Side-chain preferences of an antibody Fv against a DUF1573 domain-containing protein

The surface covered by the binder was a patch of strands and adjoining loops on a DUF1573 domain-containing protein from Bacteroidota. The loops presented proline rings, a glutamine and a glutamate, while the strands offered small side chains, a tyrosine and backbone groups available for hydrogen bonding. The binder was an antibody Fv, numbered here sequentially along each chain. All structures and binding effects described below were predicted by computation, and none was measured in the laboratory.

Target sequence: MKKLLFTLSLLGLLLSAGLSHGQNVVPVASASPAKAAVINFKATTHDFGKIKMGAPVTAEFTFTNTGNAPLSITSVAPSCGCTVSSYTQEPVLPGKKGFIKATYNAKNPGVFNKSIAVTANTTAQNMQLFIKGEVVN

Starting design: VH: EVQLVQSGAEVKKPGSSVKVSCKASGGSFSSRRYSWVRQAPGQGLEWMGVILPIVDITNYAQKFQGRVTITADESTSTAYMELSSLRSEDTAVYYCARRGYGTRALAYWGQGTLVTVSS VL: NFMLTQPHSVSESPGKTVTISCTRSSGNIGNNAVQWYQQRPGSAPTTVIYEDTNRPSGVPDRFSGSIDSSSNSASLTISGLKTEDEADYYCQSNDNSKFNMVFGGGTKLTVL

Folding the sequences together gives this model.
């Protein structure tokens, strides 16, 4: 197959030139595409189960940057009724982890399901996290 | 030790542009957020915009949208703020400021650059 | 699109306590960290409180920050006032849904 040999030959020449000159090795996922950050959450929903009225609860959403470029969270927007108490402020380098913490105040009894919209310098769109549960007496 | 050293004072005519530099030393440059904040004589602090160089993201306060451009040069560890179509109301001290590690606070401030706009 | 409102000026005697308020016009103040800066004439601002309640190294413990969710406000409290505390004070916050920063209008503290 000519395309396999041609592709390997072109990629091999580029890699050998770059690698022979430096300690500054930057992994390149592809010879063509621009570098990209990829946000990969361990879980996107946290279920608190039954919780006591008036006792706030906090969930931590952890993620890994599985891309090949630095990742920065640019916006975190909780829906009405929950708060984001903290989230990773520094850029997350490839292979490193970050977090978002969300708190529900548990003031109103009943079942809840709240969303948190997350935006970062990634190709992913409409990233959503959820916290849910039921506030009981 | 983190230091932000700004370019010197400038006197400009109305309608011209000014470009203020902010050279960072004593830490990582490209992974930090650099804000520009101005203060007119006898007035409060006014945020103009921000850059995060490592991902080349900028945002500007609505008041300055279309007149301000914030850039960074990673090779010289320098942030720049350019304000165009200057008016007498743009007379102010212009500060660059950088977030502290892991916080939303501006922990490091440049010495300020006085820009005077007069005919 | 929110504003932070501070009193224009406050004054108090040495040794007393002063509180400077910072009220947020929209959005929950508890969702967005509040910073406080001190500025003396001719100088750049310096941080005295960050992330609502924390003091940087070198800031005396007589400076404290607090949040009141019911009034959607933050406060800077300075106890045991000294003449060296005379300065302008600014609160600052953000909107986590934006890549932004907003300052309060500033408060001139006079120590009589």
């Amino acid at each position: 197959m000519k395309k396999l040999l041609f592709t390997l030959s072109l990629l091999g020449l580029l890699l050998s030139a770059g690698l022979s000159h430096g300690q500054n090795v930057v992994p390149v996922a592809s010879a063509s595409p621009a570098k990209a950050a990829v946000i990969n959450f361990k879980a996107t929903t946290h279920d608190f189960g039954k919780i006591k009225m008036g006792a706030p609860v906090t969930a931590e959403f952890t993620f890994t940057n599985t891309g090949n470029a630095p990742l920065s969270i640019t916006s975190v927007a909780p829906s009405c009724g929950c708060t984001v108490s903290s989230y990773t402020q520094e850029p997350v380098l490839p292979g490193k982890k970050g977090f978002i913490k969300a708190t529900y105040n548990a003031k109103n009894p009943g079942v809840f399901n709240k969303s948190i919209a997350v935006t970062a310098n990634t190709t992913a769109q409409n990233m959503q996290l959820f916290i849910k549960g039921e506030v009981v007496n | 030790e983190v230091q932000l050293v700004q370019s010197g004072a400038e006197v400009k005519k109305p309608g011209s542009s000014v470009k203020v530099s902010c050279k960072a030393s004593g830490g990582s440059f490209s992974s930090r957020r650099y804000s520009w904040v101005r203060q007119a004589p006898g007035q409060g602090l006014e945020w103009m915009g921000v850059i995060l160089p490592i991902v080349d993201i900028t945002n500007y306060a609505q008041k300055f949208q279309g007149r301000v451009t914030i850039t960074a040069d990673e090779s010289t560890s320098t942030a720049y703020m350019e304000l165009s179509s200057l008016r007498s109301e743009d007379t102010a001290v212009y500060y660059c400021a950088r977030r502290g590690y892991g916080t939303r606070a501006l922990a490091y401030w440049g010495q300020g650059t006085l820009v005077t706009v007069s005919s | 699109n929110f504003m932070l409102t501070q009193p224009h000026s406050v004054s108090e005697s040495p040794g007393k306590t002063v509180t400077i308020s910072c009220t947020r016009s929209s959005g929950n103040i508890g969702n967005n960290a509040v910073q406080w800066y001190q500025q003396r004439p001719g100088s750049a601002p310096t941080t005295v409180i960050y992330e609502d309640t924390n003091r940087p190294s070198g800031v005396p413990d007589r400076f404290s920050g607090s949040i009141d969710s019911s009034s959607n406000s933050a406060s800077l409290t300075i106890s045991g006032l000294k003449t060296e505390d005379e300065a302008d004070y600014y609160c600052q916050s953000n909107d986590n849904s934006k890549f932004n920063m907003v300052f309060g209008g500033g408060t001139k503290l006079t120590v009589l």

In the starting model, the heavy chain covered the loops. Heavy-chain S31, L52 and I54 gathered around target P91, and heavy-chain I54 and V55 lay against target P70. Target E90 was met by heavy-chain R32, Y101 and G102, and target Q89 by heavy-chain R99 and R104. On the strands, light-chain N31 and N96 hydrogen-bonded to the backbone of target V84 and V76, respectively. Each trial introduced a mutation into the reference, the best design up to that point, beginning with this one.

In trial 1, the heavy-chain S31G variant was, by the model's reckoning, a far weaker binder than the reference. The serine, in CDR-H1, had rested against target P91. Glycine removes that side chain and may have loosened the loop, but the variant could not be placed reliably on the target, so its contacts remained unknown.

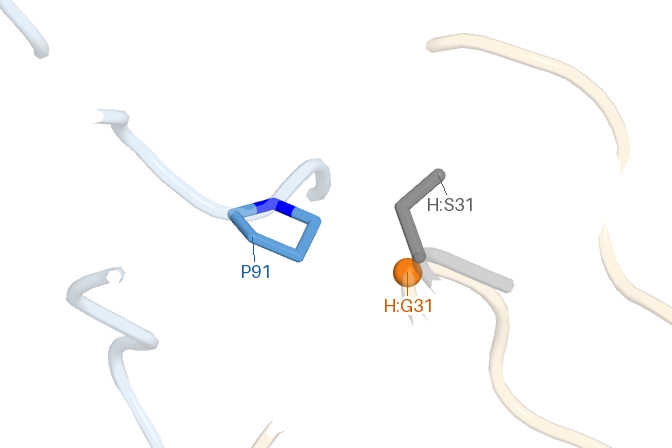
Heavy-chain S31G beside target P91, with the old side chain in gray, the new residue in orange and the target in blue. In every panel, a dashed line is a polar contact in that particular model; a bond that most other predictions lack is treated as absent in the text.

Trial 2 introduced heavy-chain S31F, and predicted binding held steady against the reference. Phenylalanine kept the contact with target P91 and reached target L93, while light-chain F99 gained a contact with target T74. The added nonpolar contact may have been offset by the cost of accommodating a rigid ring. The reference was unchanged.

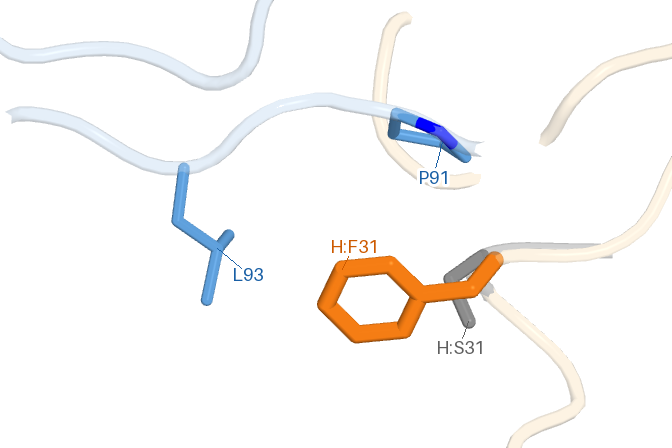
Heavy-chain S31F with target P91 and L93.

Carrying heavy-chain S31M in trial 3, the binder was predicted to bind better than the reference. Methionine, like phenylalanine, extended the contact from target P91 to L93, so reach alone did not explain the gain. Its flexible, unbranched chain probably fitted this hydrophobic patch more easily than the ring did. The mutation was carried forward.

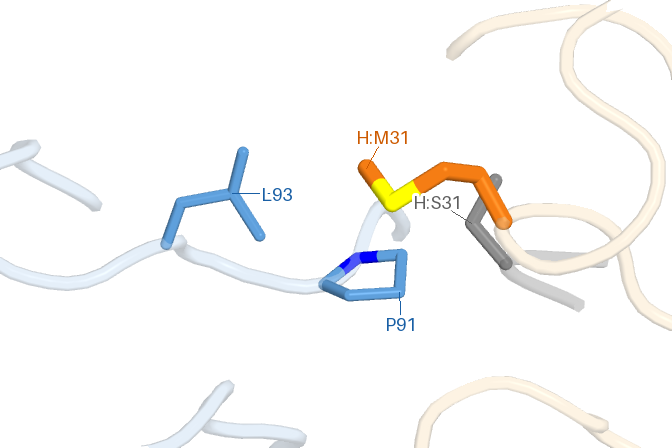
Heavy-chain S31M with target P91 and L93.

In the heavy-chain T103N mutant of trial 4, computed binding was greatly diminished relative to the new reference. This CDR-H3 threonine had only grazed target Q89 and E90, and asparagine grazed Q89 alone. Elsewhere, light-chain K98 met target Y87, but light-chain N31 lost its contact with target T83 and its hydrogen bond to target V84. The threonine may therefore have mattered more for loop shape than for direct contact, and it was retained.

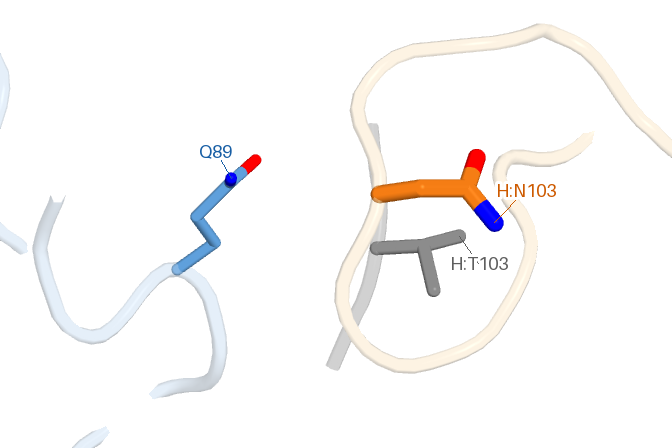
Heavy-chain T103N with target Q89.

The model judged the light-chain N31I variant of trial 5 a weaker binder than the reference. The CDR-L1 asparagine had lain against target P78 and T83 and hydrogen-bonded to the backbone of target V84, whereas isoleucine made only a glancing contact with V84. A hydrocarbon side chain cannot satisfy a backbone polar group, which plausibly accounted for the loss. Asparagine stayed.

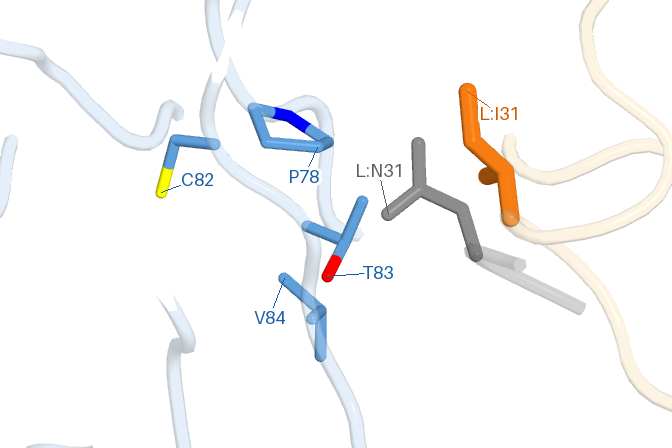
Light-chain N31I with target P78, C82, T83 and V84.

Trial 6 introduced light-chain N96I, and modelled binding deteriorated sharply against the reference. The CDR-L3 asparagine had paired backbone to backbone with target V76. Isoleucine instead bonded through its backbone to target S75 and leaned on target A77. Heavy-chain R33 gained a hydrogen bond to the backbone of target I73, while light-chain N31 lost its bond to target V84. The branched side chain appeared to shift the loop along the strand, and the mutation was dropped.

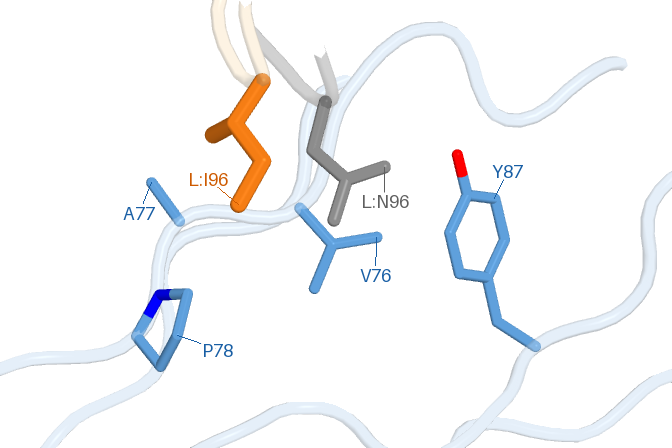
Light-chain N96I with target V76, A77, P78 and Y87.

With heavy-chain T103R in trial 7, the binder was expected to bind far worse than the reference. Arginine gave up threonine's marginal contacts with target Q89 and E90 and found no lasting partner, despite the glutamate's opposite charge. Light-chain N31 again lost its bond to target V84. Together with the asparagine result, this suggested that CDR-H3 depended on the compact, branched threonine, which was kept.

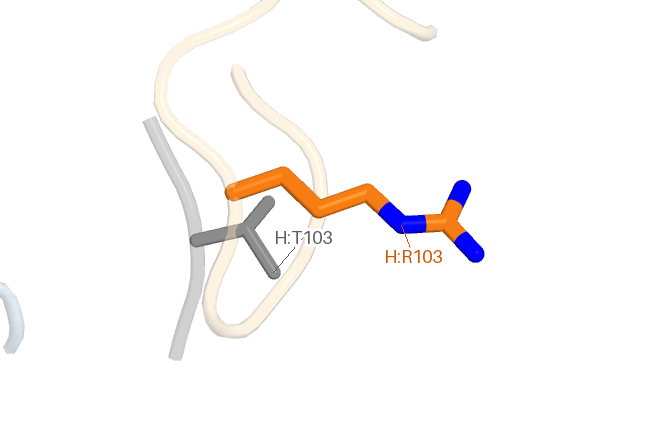
Heavy-chain T103R, with no target residue near enough to be drawn.

In the heavy-chain R32Y mutant of trial 8, predicted binding was preserved at about the level of the reference, which was not replaced. The CDR-H1 arginine had formed a salt bridge with target E90, and tyrosine lay against the same glutamate, apparently an adequate substitute for the charge pair. Light-chain S97 gained a contact with target T74, while light-chain N31 lost its contact with target T83 and its bond to target V84. Losing that bond was thus unlikely to be the sole cause of the large declines in earlier trials.

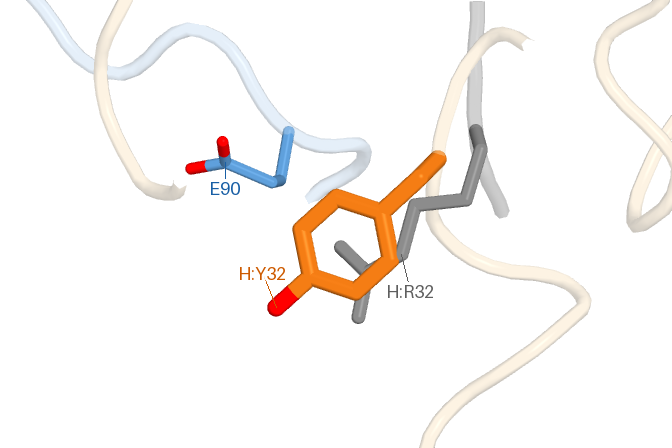
Heavy-chain R32Y with target E90.

By the model's estimate, the light-chain G30L variant of trial 9 was a stronger binder than the reference. Glycine at this CDR-L1 position had scarcely reached target T83 and V84, whereas leucine settled against T83. It probably filled unused space and covered the nonpolar part of the threonine. The mutation joined heavy-chain S31M in the reference.

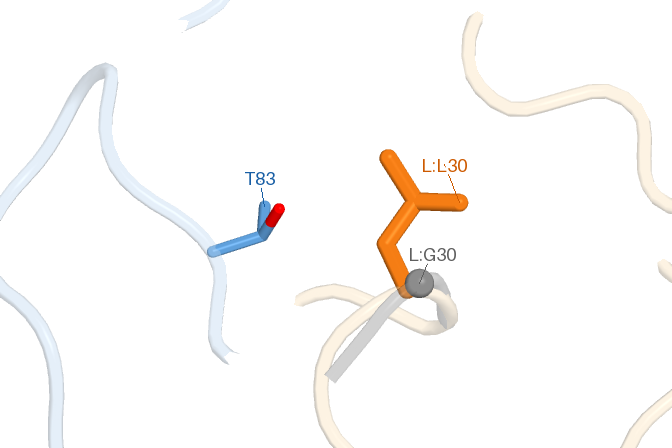
Light-chain G30L with target T83.

Trial 10 introduced light-chain K98P, and computed binding improved over the reference. The CDR-L3 lysine had only brushed target T74, but proline sat against both T74 and Y87. Heavy-chain R33 also gained a hydrogen bond to the backbone of target Q89, heavy-chain V55 met target S72, and light-chain N96 met target A77. Proline restricts the backbone and may have held the loop in a shape that seated both chains more closely. This mutation was carried forward too.

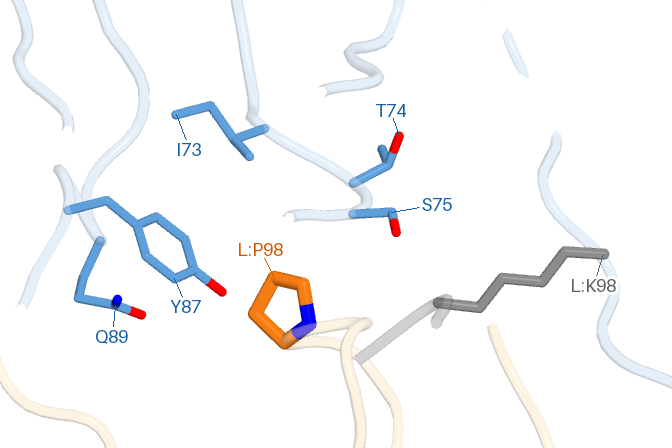
Light-chain K98P with target I73, T74, S75, Y87 and Q89, the old binder superimposed on the new pose.

Bearing heavy-chain V55M in trial 11, the binder was predicted to bind worse than the reference. The CDR-H2 valine had contacted target P70 and S72, and methionine kept both while adding target L71 and N121. The contacts did not explain the decline, although immobilizing a longer side chain may have carried a cost. Valine remained.

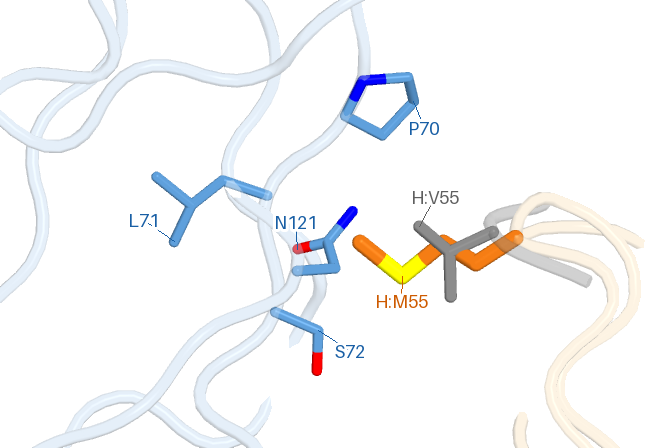
Heavy-chain V55M with target P70, L71, S72 and N121.

In the heavy-chain T58Y mutant of trial 12, modelled binding stayed near that of the reference. Neither residue at this CDR-H2 position engaged the target consistently, which probably explained the indifference, although heavy-chain V55 did lose its contact with target S72. The mutation was not adopted.

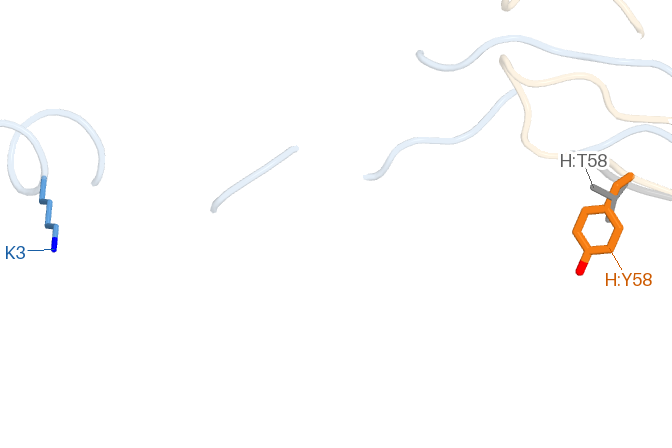
Heavy-chain T58Y with target K3.

The model rated the light-chain S97L variant of trial 13 a weaker binder than the reference. The CDR-L3 serine had hydrogen-bonded to the backbone of target T74. Leucine lay against target S75 instead, and neighbouring light-chain N96 ceased to pack against target V76 and A77. Nonpolar bulk seemed a poor exchange for a small polar group so close to the strand, and serine was kept.

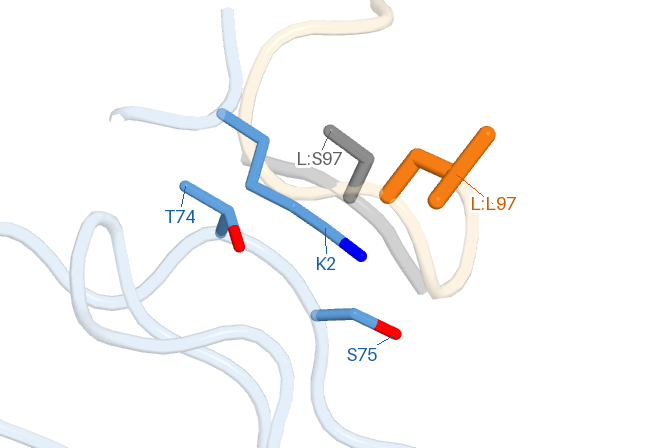
Light-chain S97L with target K2, T74 and S75.

Trial 14 introduced light-chain P98L, and predicted binding fell below that of the reference. Leucine replaced proline's packing against target T74 and Y87 with a backbone-to-backbone hydrogen bond to T74. The bonds from heavy-chain R33 to target Q89 and from light-chain S97 to target T74 both disappeared. Since lysine and leucine each fared worse than proline, its advantage probably lay in the ring's shape and rigidity more than in hydrophobicity. Proline was retained.

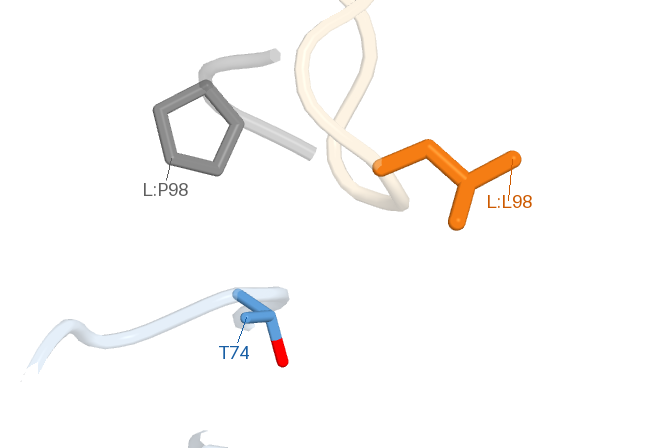
Light-chain P98L with target T74, the old binder superimposed on the new pose.

The best design overall was that of trial 10, combining heavy-chain S31M with light-chain G30L/K98P. It was predicted to bind far better than the starting design, and its interface was modelled with confidence.

Final design: VH: EVQLVQSGAEVKKPGSSVKVSCKASGGSFSMRRYSWVRQAPGQGLEWMGVILPIVDITNYAQKFQGRVTITADESTSTAYMELSSLRSEDTAVYYCARRGYGTRALAYWGQGTLVTVSS VL: NFMLTQPHSVSESPGKTVTISCTRSSGNILNNAVQWYQQRPGSAPTTVIYEDTNRPSGVPDRFSGSIDSSSNSASLTISGLKTEDEADYYCQSNDNSPFNMVFGGGTKLTVL

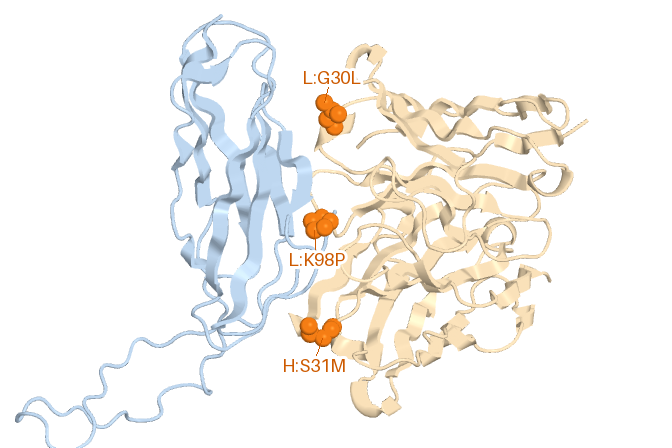
The whole final complex, with the target in pale blue, the binder in pale orange and the side chains that differ from the start as orange spheres.

Over the target's loops, the predictions favored a flexible hydrophobic side chain at heavy-chain position 31, spanning target P91 and L93, and a compact valine at heavy-chain position 55, beside target P70. Either arginine or tyrosine served at heavy-chain position 32, facing target E90. Heavy-chain L52 and I54 covered the target's prolines, and heavy-chain R33, R99, Y101, G102 and R104 engaged target Q89 and E90, although none of these was varied.

Along the strands, the predictions favored leucine at light-chain position 30 against target T83, proline at light-chain position 98 against target T74 and Y87, and the small polar light-chain residues N31, N96 and S97 beside the target's backbone. They argued against placing bulky aliphatic residues at those polar positions, putting glycine at heavy-chain position 31, or exchanging heavy-chain T103 for asparagine or arginine, even though that threonine made little contact with the target.